# Reshaping a nanobody against the basic helix of YhbY

An arginine projects from a helix near the N-terminus of YhbY, an RNA-binding ribosome assembly protein from Gammaproteobacteria. In the starting complex, all three CDR loops of a nanobody converged on it.

Target sequence: MELNGKQKRHLRGLGHELHPLVTIAGKGLSESVLAELDQTLEHHELIKVKISAGERDEKKALIAEMVEKSKATLVQTIGHTALLYRKAQQPKLQVPKK

Starting nanobody: QVQLVESGGGLVQPGGSLRLSCAASGFTVSEAYMYWVRQAPGKGPEWLSHMDEDGDFIKYTDSVKGRFTISRDNAKNTLYLQMNSLKPDDTAVYYCVADFDDDDGPLYWGQGTQVTVSS

Modelled complex:
Amino acid sequence: MELNGKQKRHLRGLGHELHPLVTIAGKGLSESVLAELDQTLEHHELIKVKISAGERDEKKALIAEMVEKSKATLVQTIGHTALLYRKAQQPKLQVPKK
Amino acid sequence: QVQLVESGGGLVQPGGSLRLSCAASGFTVSEAYMYWVRQAPGKGPEWLSHMDEDGDFIKYTDSVKGRFTISRDNAKNTLYLQMNSLKPDDTAVYYCVADFDDDDGPLYWGQGTQVTVSS
């Protein structure tokens, strides 16, 4: 599901008060980290993920892999934090349509 | 060329009211996700309220719910914050912030207006 600009702006608006719930550290995206990410996305739909990568290219690669494997949408990147959205099977957030 | 100019701040006693204005130029407020943010001395920014492009999604942080009201006048390209029942804890610089990017581009900030609540 591809978000448009209006939808992304809305999700960014909701994200400013969020605190990171998941951290990606030295080993990258282990099976246990991916399971945590999946459960957290299903429960909250919109989450912040802290990325503890030391290098810019390493951070970009981890974000890309995380997005691909979680099937989430990257809504915003701020420093070492990525804001991700994935609609749950029972949706909780009201997101503007179209 | 994008500009946000806040006004209406000042000194007010506890229990008083102020209305802040944010005159926008270089973009249309009804095409932007608009915010009010405040920053008190020694604290990080507090995201107080926002309004989506259509005015359908309005949110307030808990500390201001019931006391503050966000609104806008599209004809004047201006965003407002009505602040009632002001408390000393509301003392801060108040900023208007705009998001009109389709991806994760920059947010645009005004210069801020000072609000001081003191007896």

All structures and outcomes here are computed predictions, untested by experiment. Residues are numbered sequentially along each chain, not by an antibody scheme, making that arginine the target's Arg9.

## D101S

Compared with the starting design, the D101S variant was predicted to bind tighter. This CDR3 position hydrogen-bonded to target Arg9 and Arg12 through its backbone, and serine kept both bonds. Nearby, binder Asp102 lost contact with target Gly5, while binder Asp104 gained packing against target Gln76 and hydrogen bonds to Thr77. Serine may have let the loop settle differently. This variant became the working design.

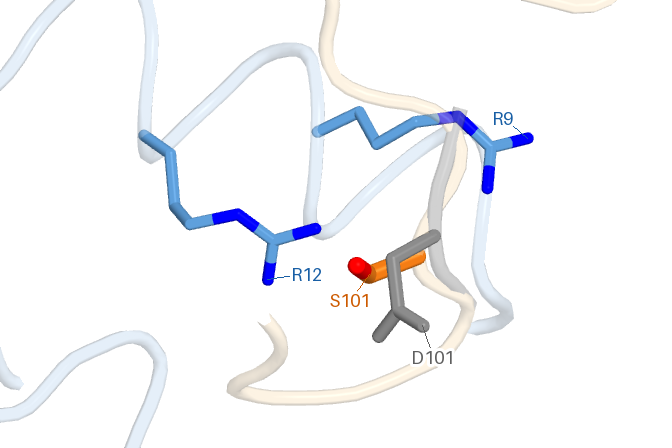
D101S is shown with the old side chain in gray, the new one in orange, and target Arg9 and Arg12 in blue. Only one of the repeated predictions is pictured each time, with dashes for its possible hydrogen bonds; the description keeps to bonds found in a majority of the models.

## E53W

In the modelled complex, E53W was a strongly affinity-reducing change. Glu53 in CDR2 had formed a salt bridge with target Arg9, which tryptophan cannot make. The variant had no reliable pose, so lost charge and added bulk are only plausible causes.

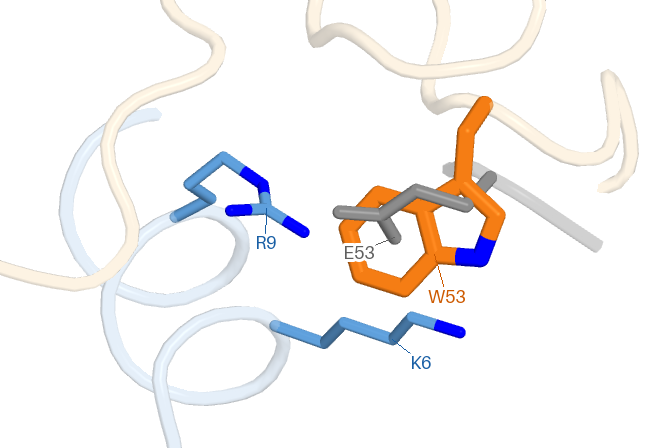
E53W is shown beside target Lys6 and Arg9.

## S101T

S101T was expected to leave the nanobody less able to bind. Threonine kept the backbone bonds and added a hydrogen bond to target Arg12, while binder Asp102 regained target Gly5. These contacts do not explain the decline.

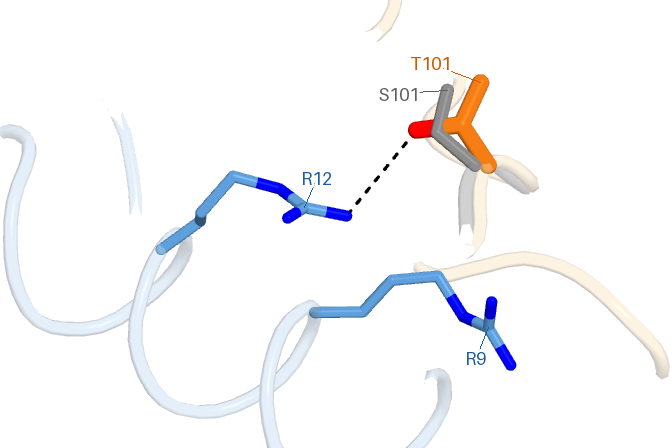
S101T appears with target Arg9 and Arg12.

## Y33E

By prediction, Y33E was a large loss for binding. Tyr33 in CDR1 had lain against target Arg9 and His10, hydrogen-bonding to the latter. Glutamate kept the packing but lost that bond, and binder Tyr35 lost its bonds to target Gly13 and His16. Despite the basic surroundings, the new acid formed no salt bridge.

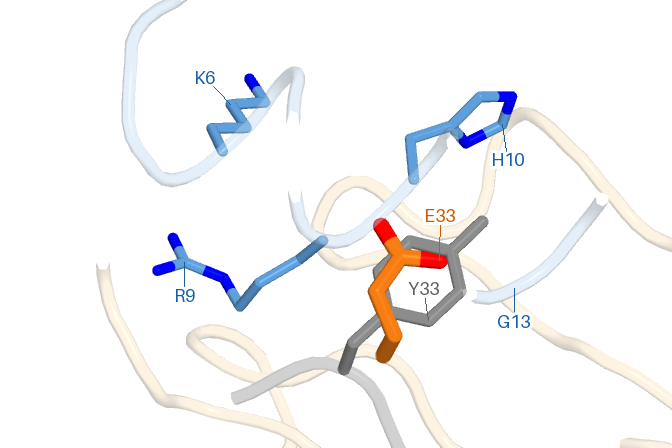
Y33E is drawn among target Lys6, Arg9, His10 and Gly13.

## D99N + S101F

Against the working design, D99N + S101F was computed to bind far more weakly. Asp99 in CDR3 had touched target Arg9 and paired with Arg12. Asparagine removed that charge, while phenylalanine enlarged a residue whose backbone met both arginines. The resulting geometry was uncertain, and neither change can be blamed alone.

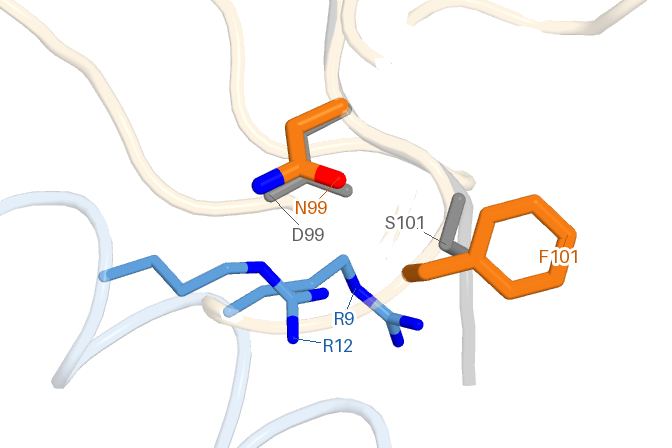
D99N + S101F is overlaid on the earlier pose, beside target Arg9 and Arg12.

## E53L + F100I

E53L + F100I sharply reduced predicted affinity. Leucine removed the binder's Glu53 charge opposite target Arg9, which binder Phe100 had only grazed. The lost salt bridge is a reasonable suspect, but the changes came together and gave no dependable structure.

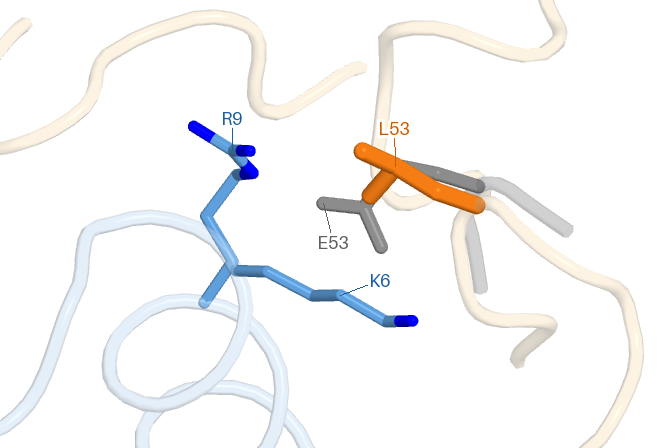
E53L is shown near target Lys6 and Arg9.

## S101A

The S101A variant was modelled as less able to bind. Its backbone still bonded to target Arg9 and Arg12. Serine's hydroxyl may help shape or solvate the loop, though the unchanged contacts offered no explanation.

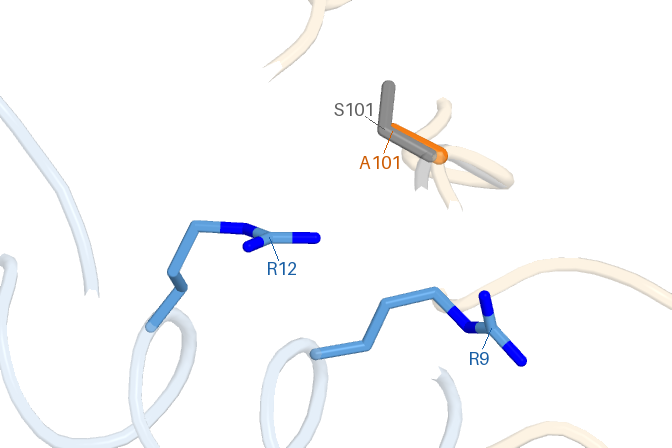
S101A is drawn with target Arg9 and Arg12.

## F57L + D99A

F57L + D99A amounted to a heavy loss for predicted binding. Phe57 in CDR2 had rested against target His10, Gln94 and Pro96, and binder Asp99 had paired with target Arg12. An aromatic face and a charge disappeared together, and their effects could not be separated or the new contacts trusted.

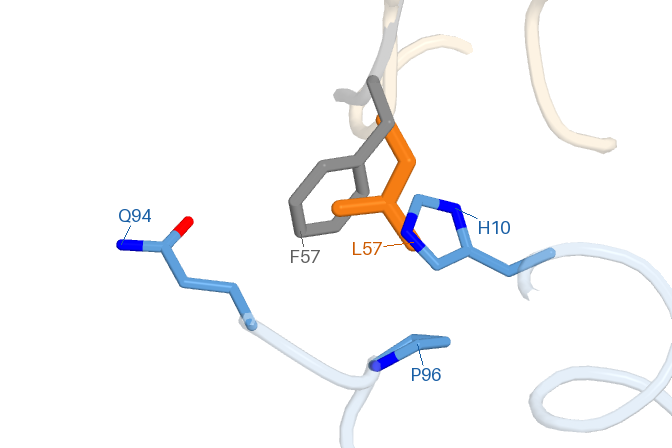
F57L appears beside target His10, Gln94 and Pro96.

## Y33W

Y33W was predicted to bind much more weakly than the working design. No convincing pose replaced tyrosine's fit against target Arg9 and His10. The larger indole may have been too bulky so close to the helix.

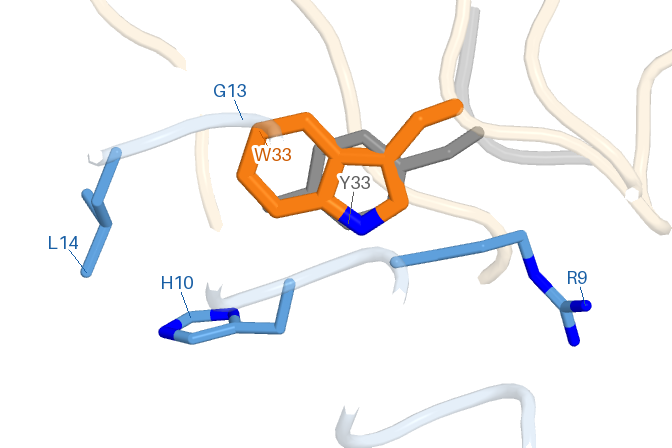
Y33W is shown with target Arg9, His10, Gly13 and Leu14.

## E53S

In the computed complex, E53S was an affinity-reducing change. The salt bridge to target Arg9 vanished, leaving serine just brushing target Lys6, and binder Asp104 lost a hydrogen bond to target Thr77. Since small and large neutral replacements both fared worse, glutamate's charge probably mattered.

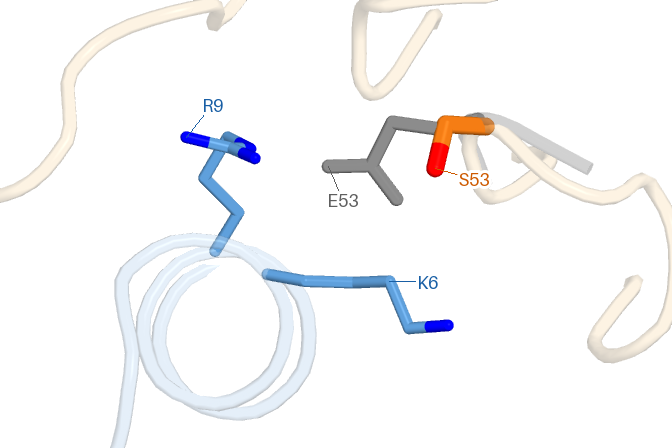
E53S is drawn near target Lys6 and Arg9.

## S101L

S101L was expected to leave the nanobody far less able to bind. Serine's backbone had bonded to target Arg9 and Arg12, but the leucine variant could not be placed reliably. A large hydrophobic group may obstruct that close approach.

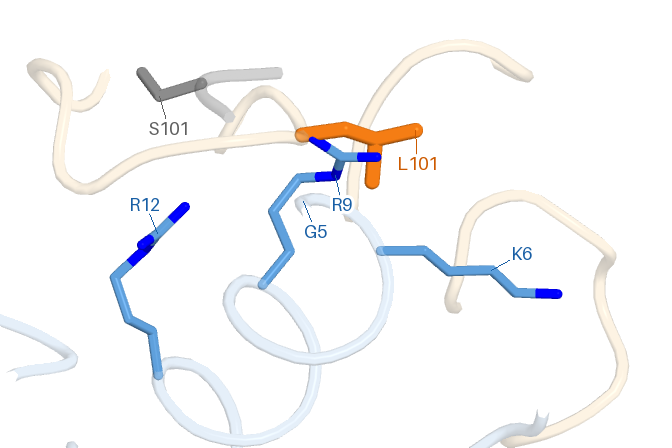
S101L is laid onto the earlier pose, with target Gly5, Lys6, Arg9 and Arg12.

## D54S + S101M

The prediction for D54S + S101M was a major loss for binding. Serine removed the CDR2 acid that had paired with target Lys6, and methionine added bulk at binder position 101. Either could have contributed, and the new interface remained unresolved.

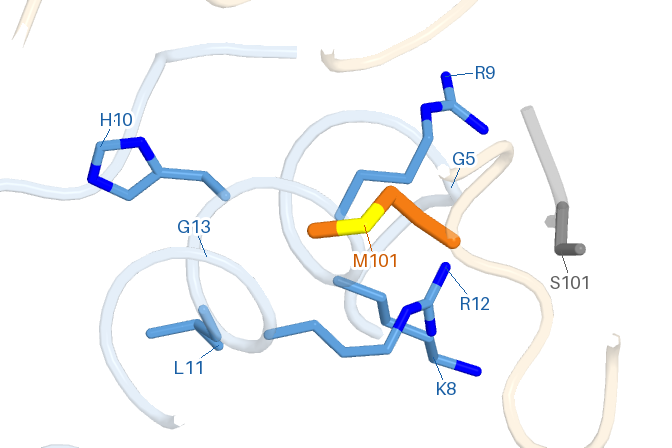
S101M is superimposed on the earlier pose, near target residues including Lys8, Arg9 and Arg12.

## L107Y

Relative to the working design, L107Y was computed to bind tighter. Leu107 in CDR3 had scarcely reached target His16. Tyrosine packed against it and hydrogen-bonded to both His16 and target Gln76, although binder Tyr35 lost its own bond to His16. A ring tipped with a hydroxyl apparently suited this polar patch. L107Y joined D101S in the working design.

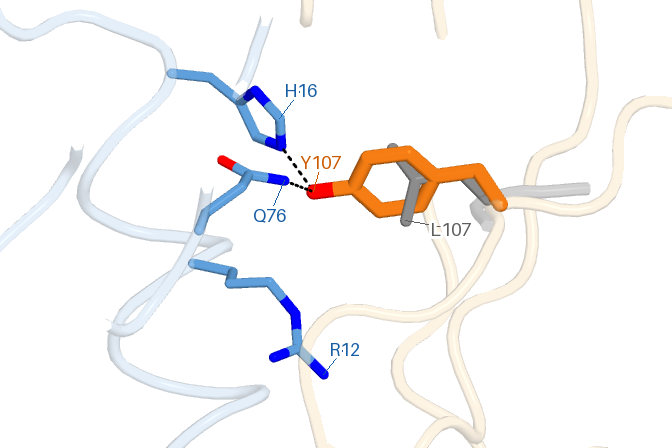
L107Y appears with target Arg12, His16 and Gln76.

## D99E

D99E greatly reduced modelled affinity. Binder Asp99 had packed against target Arg9 and formed a salt bridge with Arg12. Glutamate preserved the charge yet gave no trustworthy pose, suggesting that side-chain length mattered here.

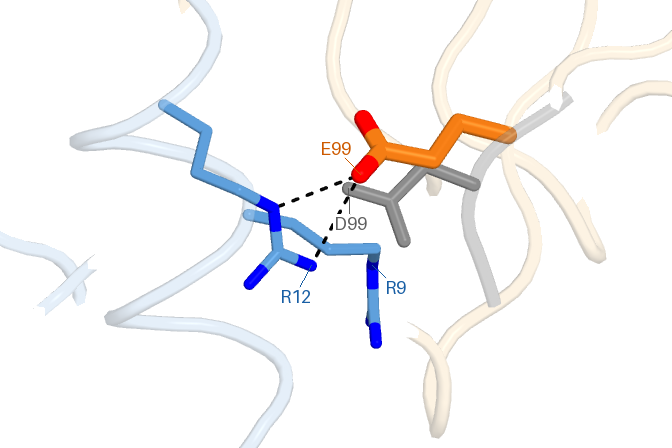
D99E is shown beside target Arg9 and Arg12.

## F100P + D104F

F100P + D104F was predicted to leave the nanobody less able to bind. Proline, like the phenylalanine before it, only skimmed target Arg9. Binder Phe104 kept contact with target Gln76 and reached Leu74, but lost aspartate's hydrogen bond to the target's Thr77 backbone. That loss, or proline's constraint on the loop, may have outweighed the added packing.

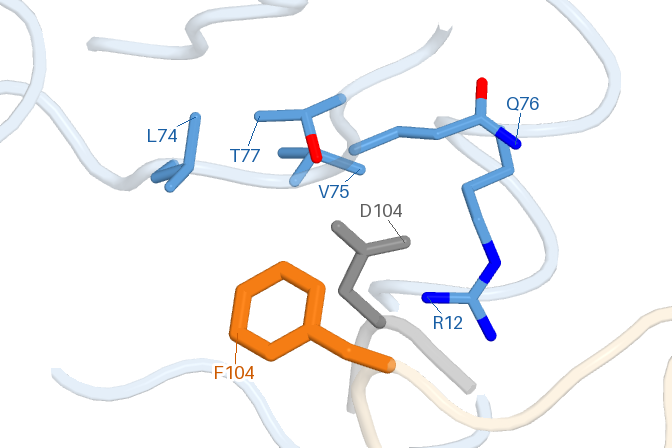
D104F is drawn with target Arg12, Leu74, Val75, Gln76 and Thr77.

## Y33L + D102E

Y33L + D102E came out as a gain for predicted binding. Binder Leu33 kept packing against target Arg9 but gave up His10, while binder Glu102 preserved the salt bridge to Arg9. Binder Tyr35 regained its bond to target His16, and binder Phe57 traded target Pro96 for Leu14. That trade had also occurred with Y33E, so it hardly explains the gain alone. A smaller hydrophobic residue and a longer acid may have eased the fit, but neither was tried separately. Both were carried forward.

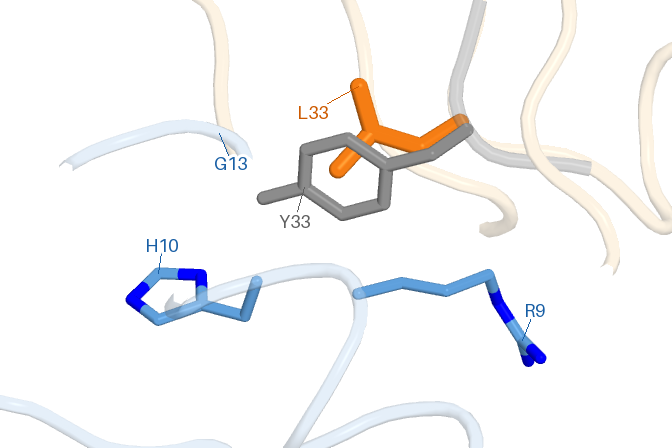
Y33L is shown with target Arg9, His10 and Gly13.

## Y33L + D101S + D102E + L107Y

The best design combined these four changes and was predicted to bind far better than the starting nanobody, with a confidently modelled interface.

Final nanobody: QVQLVESGGGLVQPGGSLRLSCAASGFTVSEALMYWVRQAPGKGPEWLSHMDEDGDFIKYTDSVKGRFTISRDNAKNTLYLQMNSLKPDDTAVYYCVADFSEDDGPYYWGQGTQVTVSS

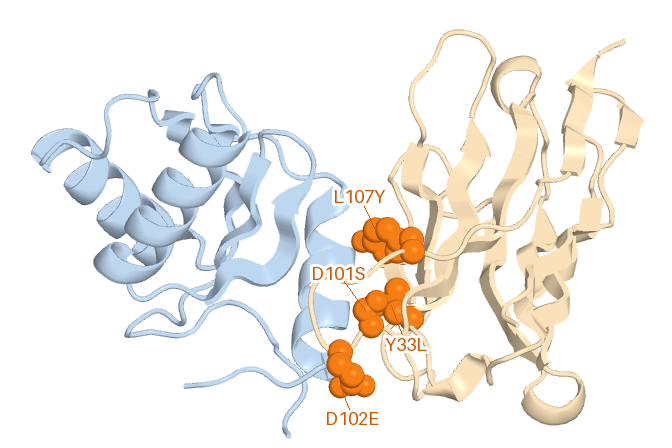
The whole final complex shows the target in pale blue, the binder in pale orange and the changed side chains as orange spheres.

## What YhbY wants from a binder

The predictions favored carefully placed acids along the basic helix. In CDR2, Asp52, Glu53 and Asp54 paired with target Lys6, and Glu53 also reached Arg9. In CDR3, Asp99, Glu102 and Asp103 paired with target Arg12, Arg9 and Lys8, respectively. Binder position 101 bonded through its backbone and did best as serine.

Farther along, the models favored aromatic side chains: binder Tyr35, Trp47 and Tyr107 around target His16, binder His50 over target Gly13, and binder Phe57 against target His10 and Leu14. Binder Tyr107 and Asp104 extended the interface to the target's strand at Gln76 and Thr77. Leucine suited binder position 33, at least alongside Glu102.

In the binder, the predictions argued against bulk at 101, a neutral residue at 53, a longer acid at 99, and glutamate or tryptophan at 33.